Target, a SURP motif domain-containing protein from Bilateria: MPSIDVIQTPIEDGKLTTEEVPTTKPSIGIIYPPPEVRNIVDKTASFVARNGPEFENRIRQNEVNNPKFNFLQPTDAYHGYYQHKVEEFKQGRGTL

Starting nanobody, numbered sequentially along its chain: QVQLVESGGGLVQPGGSLRLSCAASGSTDSIYKMGWYRQAPGKQRELVAHITAFDIIKYADSVKGRFTISRDNAKNTVYLQMNSLKPEDTAVYYCNEVRAEALLRRSRYDGGYGSWGQGTQVTVSS

In silico complex, binder last:
């Protein structure tokens, strides 16, 4: 019955500081936003993928007080989903 | 470069409606913002509405509640639905686009840069 690998976590390894607050693989543990949030995240990710990280930084700074862009902050629950979409669009696999 | 073609202007009575269209062609992938400006005789060109690539919309206070900006991404076209028109809305309406590159490299006065259409006349008169 327990087909899940509950022991794959490397916490016992003692190497928790090596990657400096590292994220796991993007496709694991991604929290999917609801449709209305997903729409703006996907459009932003597509645009950032085409126009570069300097544009991302500008949006983050200009919209720091705009809740619609909370996903640009590393602490936001949807940040992982956003980063995954940026990589998808960079590789030509994204759709809006 | 980006070319803009406006249409939909005309003569209407006060209280009437018009829908303006602005079709963009050319290098449209990096368009960050599109919007409508207007200029009445003897006055400076002023923002009416804009919409960003992220669907963030801004309206001039004088048109809030009466005008609606929208976009059809499949057609690279931006629309301005103008309801409850007033004589003071009489002006030449211009479409404008701003690309992401201009935002990153230029001053923060990005509303007047980029490509402009040739304008379409809107006249609200009895």
């Amino acid at each position: 019955m327990p087909s899940i690998d509950v022991i794959q976590t490397p916490i016992e390894d003692g190497k928790l500081t090596t990657e400096e607050v590292p994220t796991t693989k993007p496709s694991i543990g991604i929290i999917y936003p609801p449709p209305e949030v997903r729409n703006i995240v996907d459009k932003t990710a597509s645009f950032v993928a085409r126009n570069g990280p300097e544009f991302e930084n500008r949006i983050r700074q200009n919209e720091v007080n705009n809740p619609k862009f909370n996903f640009l902050q590393p602490t936001d629950a949807y940040h992982g989903y956003y980063q995954h979409k940026v990589e998808e669009f960079k590789q030509g696999r994204g759709t809006l | 470069q980006v070319q803009l073609v406006e249409s939909g202007g005309g003569l209407v009575q006060p209280g009437g409606s018009l829908r303006l269209s602005c079709a963009a062609s050319g290098s449209t992938d990096s368009i960050y913002k599109m919007g409508w400006y207007r200029q009445a005789p003897g006055k400076q060109r002023e923002l009416v509405a804009h919409i960003t690539a992220f669907d963030i919309i801004k309206y001039a206070d004088s048109v809030k509640g009466r005008f609606t900006i929208s976009r059809d991404n499949a057609k690279n076209t931006v629309y301005l639905q103008m309801n409850s028109l007033k004589p003071e809305d009489t002006a030449v309406y211009y479409c404008n686009e701003v690309r992401a590159e201009a935002l990153l490299r230029r001053s923060r006065y990005d509303g007047g840069y980029g490509s402009w259409g040739q304008g379409t006349q809107v006249t609200v008169s009895s």

Every structure and binding outcome described here was computed, not measured.

## Candidate 1

Y32K, in the binder's CDR1, came out behind the starting baseline in the prediction. Tyr32 had rested against the target's Phe47, whereas the lysine variant could not be docked reliably. A flexible, charged chain was probably a poor substitute for a ring beside this aromatic residue.

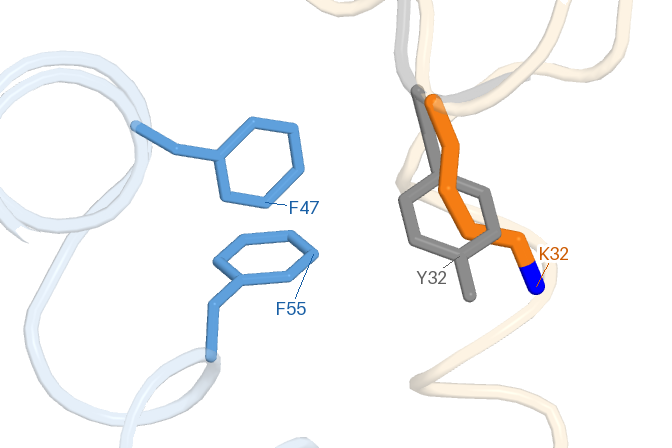
Y32K beside target Phe47 and Phe55, with the old side chain gray, the new one orange and target residues blue. Here and below, any dashes link polar atoms that lie close in one sampled model; the text follows the consensus of the predictions, so the two can differ.

## Candidate 2

Together, D29G, A53Y and A100W fell behind in the prediction. The binder's Asp29 had formed a backbone hydrogen bond with target Arg50, while Ala53 (CDR2) and Ala100 (CDR3) lay against target Phe47, the latter also meeting Phe55. No dependable complex emerged. Large rings may have crowded the space around Phe47, although no mutation could be singled out.

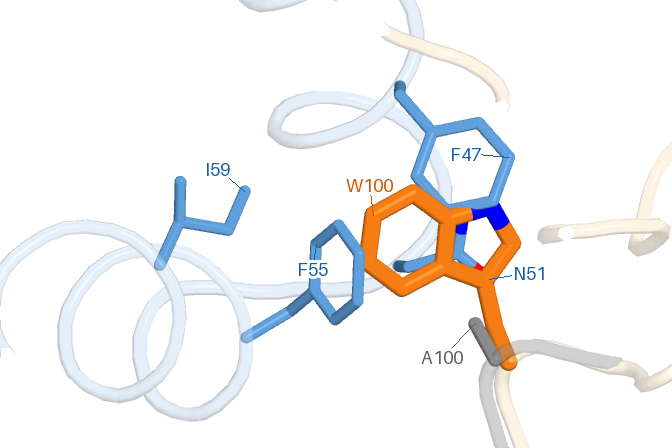
A100W laid onto the baseline pose, near target Phe47, Asn51, Phe55 and Ile59.

## Candidate 3

The prediction placed D29Q, A100V and L104I about level with the baseline, which was retained. Binder Gln29 lost the hydrogen bond and only grazed the target. Val100 added target Asn51 to the alanine's contacts, and Ile104 in CDR3 stayed against target Glu54 and Phe55, with a backbone hydrogen bond to Arg58. Gains and losses may have cancelled.

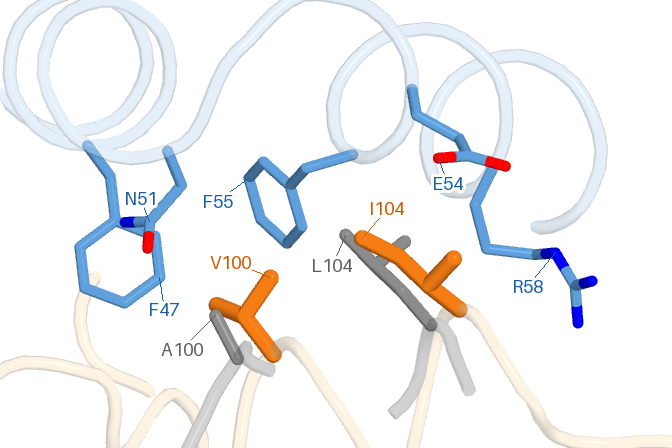
L104I and A100V among target Phe47, Asn51, Glu54, Phe55 and Arg58.

## Candidate 4

Combining D29Q, Y32W and A100L left the design far behind in the prediction. Its placement was too uncertain to assign contacts. Binder Tyr32 and Ala100 had both touched target Phe47, so enlarging them together plausibly overfilled that region.

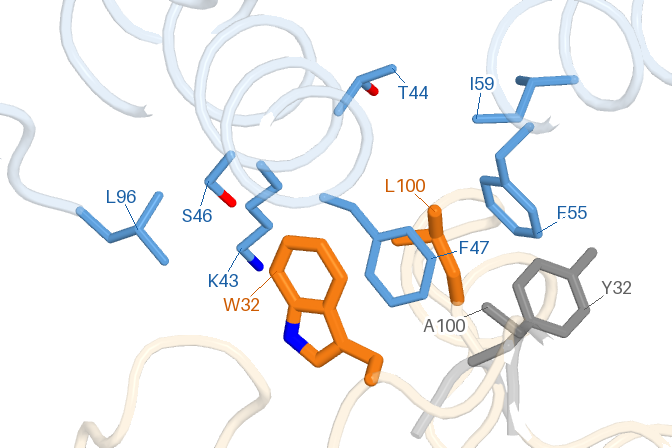
Y32W and A100L, with target residues including Phe47, Phe55 and Ile59.

## Candidate 5

S30F, F54E and L103N came out far behind in the prediction, without a trustworthy pose. Binder Ser30 had made little contact, but Phe54 in CDR2 had occupied a largely nonpolar patch of target Ile40, Thr44, Phe47, Phe55, Ile59 and Phe69, and Leu103 in CDR3 had leaned on Phe55. Burying a charge and an amide there would probably be costly, though neither was tested alone.

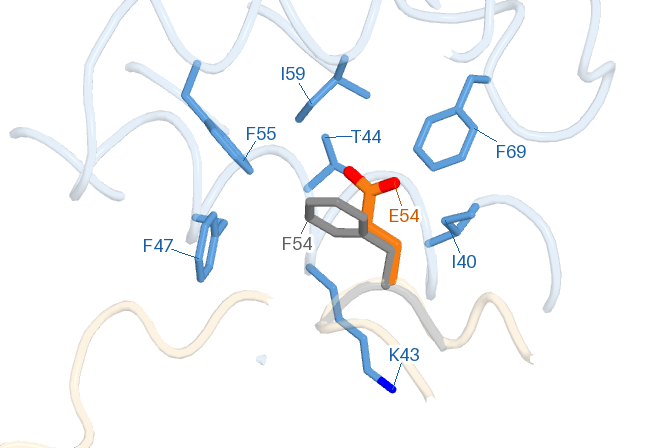
F54E laid onto the baseline pose, amid target residues including Phe47, Phe55, Ile59 and Phe69.

## Candidate 6

On its own, A100L finished behind the baseline in the prediction. The alanine had fitted against target Phe47 and Phe55, but leucine yielded no reliable arrangement. Since both are nonpolar, size was the likely difficulty, consistent with valine having been accommodated in candidate 3.

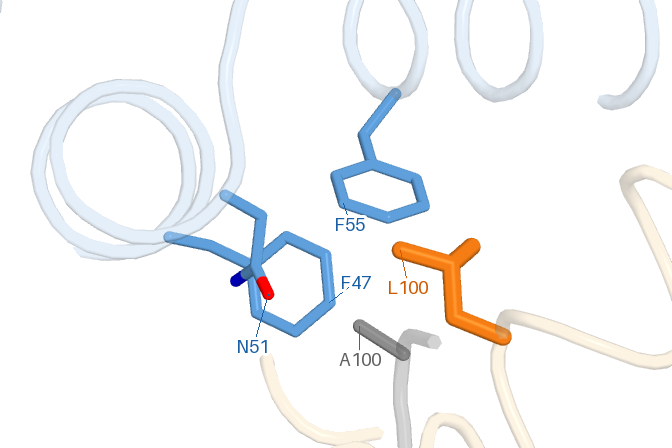
A100L beside target Phe47, Asn51 and Phe55.

## Candidate 7

A candidate carrying I31V, A100W and R108Y ended behind in the prediction, its binding mode unresolved. Binder Ile31 had only brushed target Phe47, and Arg108 had no consistent partner. Tryptophan at the apparently cramped position 100 was therefore the likeliest cause.

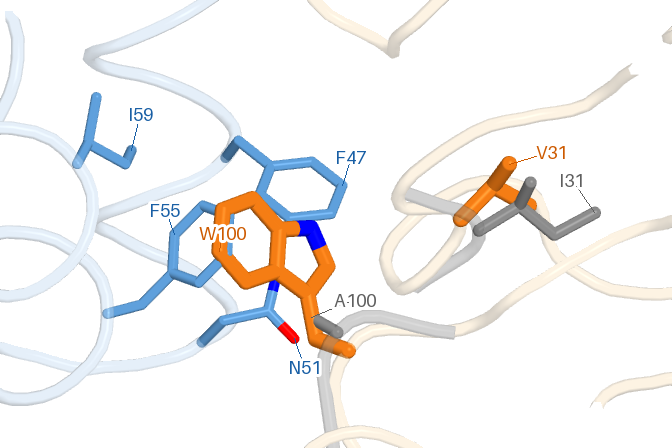
A100W and I31V laid onto the baseline pose, near target Phe47, Asn51, Phe55 and Ile59.

## Candidate 8

D29S came out about even in the prediction and was not adopted. Serine preserved the backbone hydrogen bond to target Arg50, suggesting that the aspartate's charge contributed little.

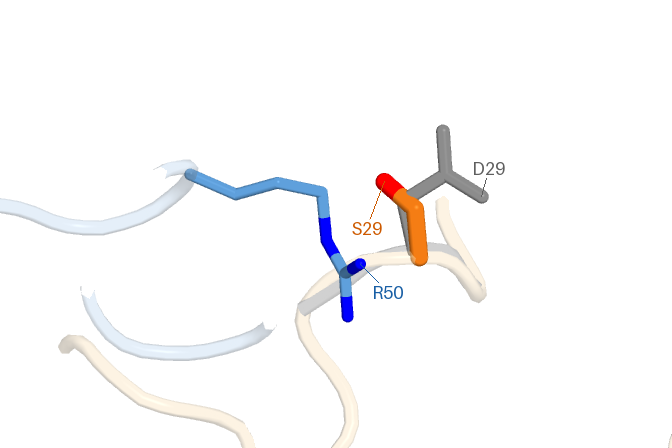
D29S beside target Arg50, with the old binder laid onto the new pose.

## Candidate 9

With Y32W, I56Y and L104Y, the design dropped behind in the prediction. The original binder residues had met target Phe47 (Tyr32), Phe69 (Ile56, in CDR2), and Glu54, Phe55 and Arg58 (Leu104). The bulkier aromatics may not have fitted, but the lack of a credible pose left the cause open.

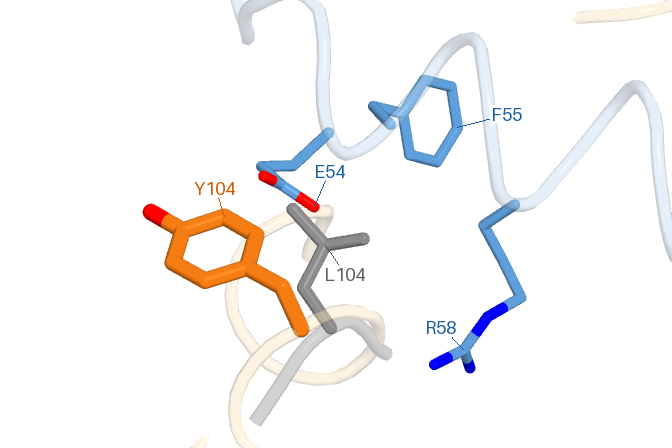
L104Y laid onto the baseline pose, near target Glu54, Phe55 and Arg58.

## Candidate 10

Y32R put the binder behind in the prediction. As with lysine, the tyrosine's contact with target Phe47 gave way to an uncertain complex. Although arginine can stack on aromatic rings, a long cation seemed ill suited here.

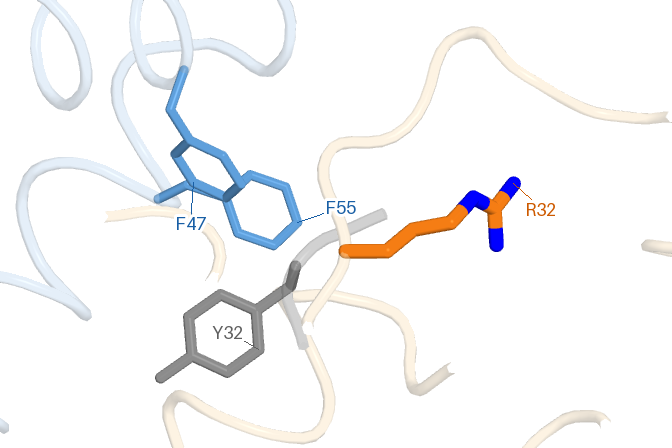
Y32R beside target Phe47 and Phe55.

## Candidate 11

L104I alone came out ahead in the prediction and became the baseline. Isoleucine kept the contacts with target Glu54 and Phe55 but gave up Arg58, against which binder Leu103 now packed, while binder Tyr32 reached target Ile59. Branching nearer the backbone may have let the loops settle more closely. In candidate 3, the accompanying mutations had apparently masked this benefit.

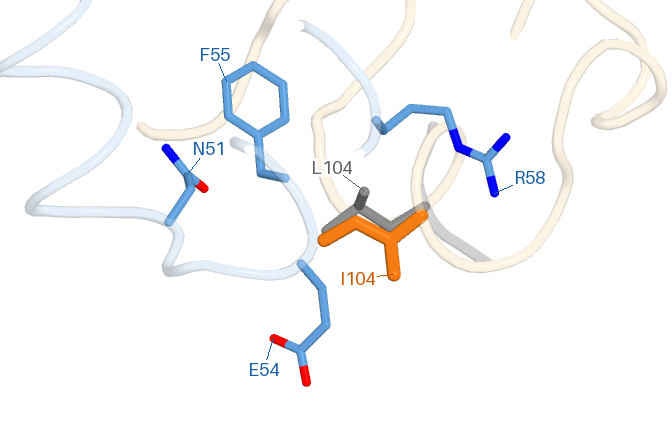
L104I among target Asn51, Glu54, Phe55 and Arg58.

## Candidate 12

Against this baseline, Y32S came out behind in the prediction. Tyrosine had spanned target Phe47, Phe55 and Ile59, whereas serine reached only Phe55, and binder Leu103 lost its packing against target Arg58. Together with the lysine and arginine results, this suggested that position 32 benefited from a broad, uncharged ring.

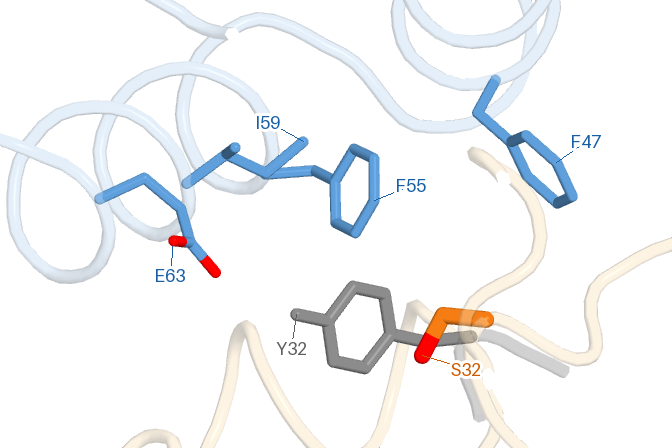
Y32S near target Phe47, Phe55, Ile59 and Glu63.

## Candidate 13

The CDR1 mutation S30N moved the design far ahead in the prediction and was carried forward. Serine had scarcely met target Phe47 and Asn51, but the longer asparagine hydrogen-bonded to Asn51. Binder Ile104 also gained a backbone hydrogen bond to target Arg58, although Tyr32 slipped off target Phe47. Pairing the amides probably helped anchor CDR1 to the target helix.

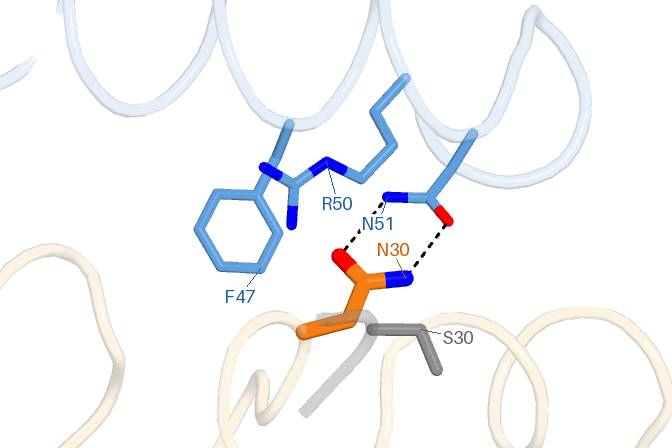
S30N beside target Phe47, Arg50 and Asn51.

## Candidate 14

D29E was neither ahead nor behind in the prediction, so aspartate remained. Glutamate made the same backbone hydrogen bond to target Arg50, again implying that the side chain mattered little.

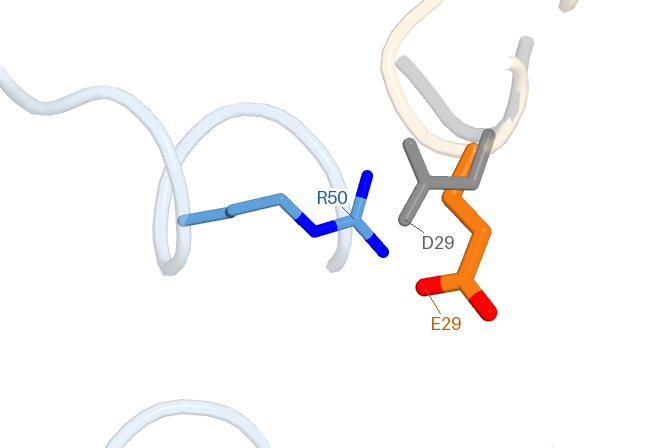
D29E beside target Arg50.

## Candidate 15

F54L, L103V and S107G jointly came out ahead in the prediction, and all entered the baseline. Binder Leu54 retained target Lys43, Thr44 and Phe69 but no longer reached Phe47, Phe55 or Ile59. Val103 still lay against target Phe55 and Arg58, without the earlier backbone hydrogen bond. Gly107 in CDR3 formed a backbone hydrogen bond to target Asn62, where serine had made no lasting contact.

Elsewhere, binder Tyr32 regained target Phe47, Ile56 met Glu63 and Tyr109 met Asn62. Smaller side chains and a more flexible CDR3 may have allowed closer seating, but the credit could not be divided.

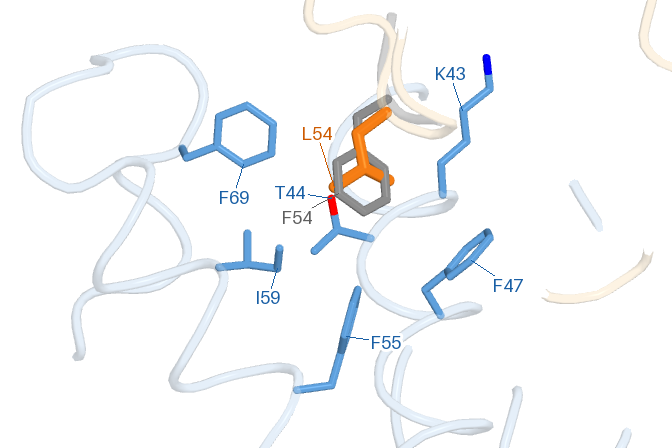
F54L among target Lys43, Thr44, Phe47, Phe55, Ile59 and Phe69.

## Candidate 16

The prediction put L54F, I104L and G112A far behind, and they were discarded. Binder Phe54 recovered target Phe47 and Ile59, while Tyr32 lost those same partners, as though the rings competed for space. Leu104 lacked the backbone hydrogen bond to target Arg58, and position 112 had no regular contact before or after. The two reversions were the more plausible causes.

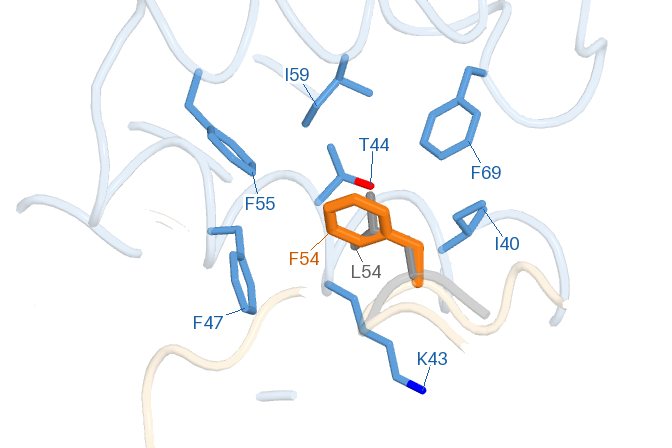
L54F among target residues including Lys43, Thr44, Phe47, Ile59 and Phe69.

## Candidate 17

D29S, N30D and V103P landed far behind in the prediction, with a shifted pose. Binder Ser29 lost the hydrogen bond to target Arg50, and Asp30 replaced the asparagine's hydrogen bonds to Arg50 and Asn51 with a salt bridge to Arg50. Pro103 lost target Phe55 and only skimmed Arg58, while Ile104 came away from Glu54, Phe55 and Arg58. Proline may have distorted CDR3, and the new charge pair evidently did not compensate.

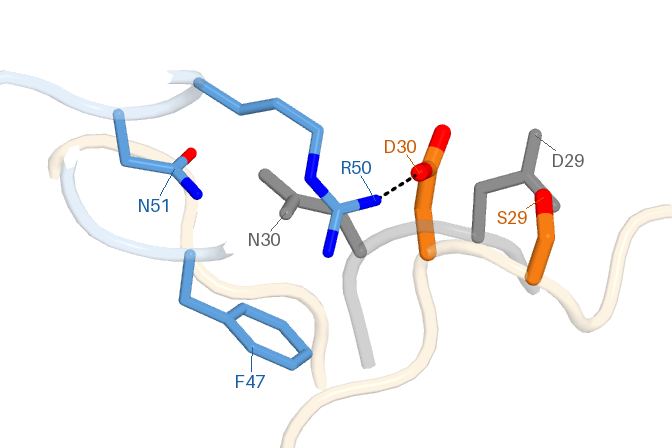
N30D and D29S near target Phe47, Arg50 and Asn51.

## The final design

Candidate 15 was the best overall. Carrying S30N, F54L, L103V, L104I and S107G, it came out far ahead of the starting nanobody in the prediction, with a confidently modelled interface.

Final sequence: QVQLVESGGGLVQPGGSLRLSCAASGSTDNIYKMGWYRQAPGKQRELVAHITALDIIKYADSVKGRFTISRDNAKNTVYLQMNSLKPEDTAVYYCNEVRAEAVIRRGRYDGGYGSWGQGTQVTVSS

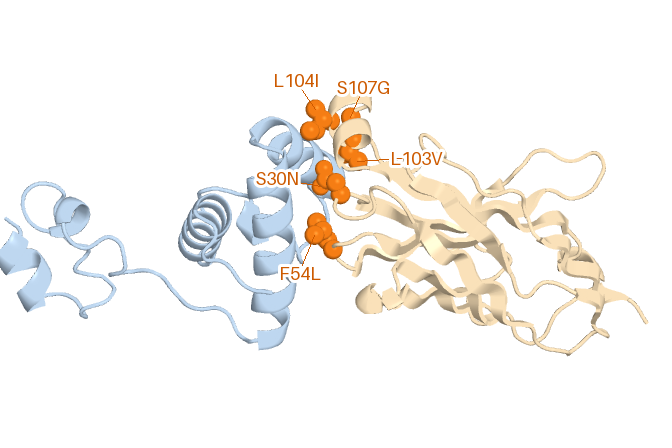
The final complex, with the target pale blue, the binder pale orange and side chains that differ from the start as orange spheres.

## What the target wants

The predictions favored a close nonpolar fit around target Phe47 and Phe55, provided by tyrosine at binder position 32, small residues at 53 and 100, and branched aliphatics at 103 and 104, where isoleucine surpassed leucine. Leucine at 54 and isoleucine at 56 covered target Phe69, although Leu54, Val103 and Gly107 were supported only as a group.

Around this core, the clearest predicted gain came from asparagine at binder position 30, facing target Asn51. Binder Asp55 paired with target Lys43, and Gly107 and Tyr109 engaged Asn62 and Glu63. Position 29 accepted aspartate, serine or glutamate in single substitutions that kept its backbone hydrogen bond to target Arg50.

The predictions disfavored lysine, arginine or serine at binder position 32 and leucine at 100. Less directly, combined mutations argued against tryptophan at 32 or 100, charge at 54, and proline or asparagine at 103.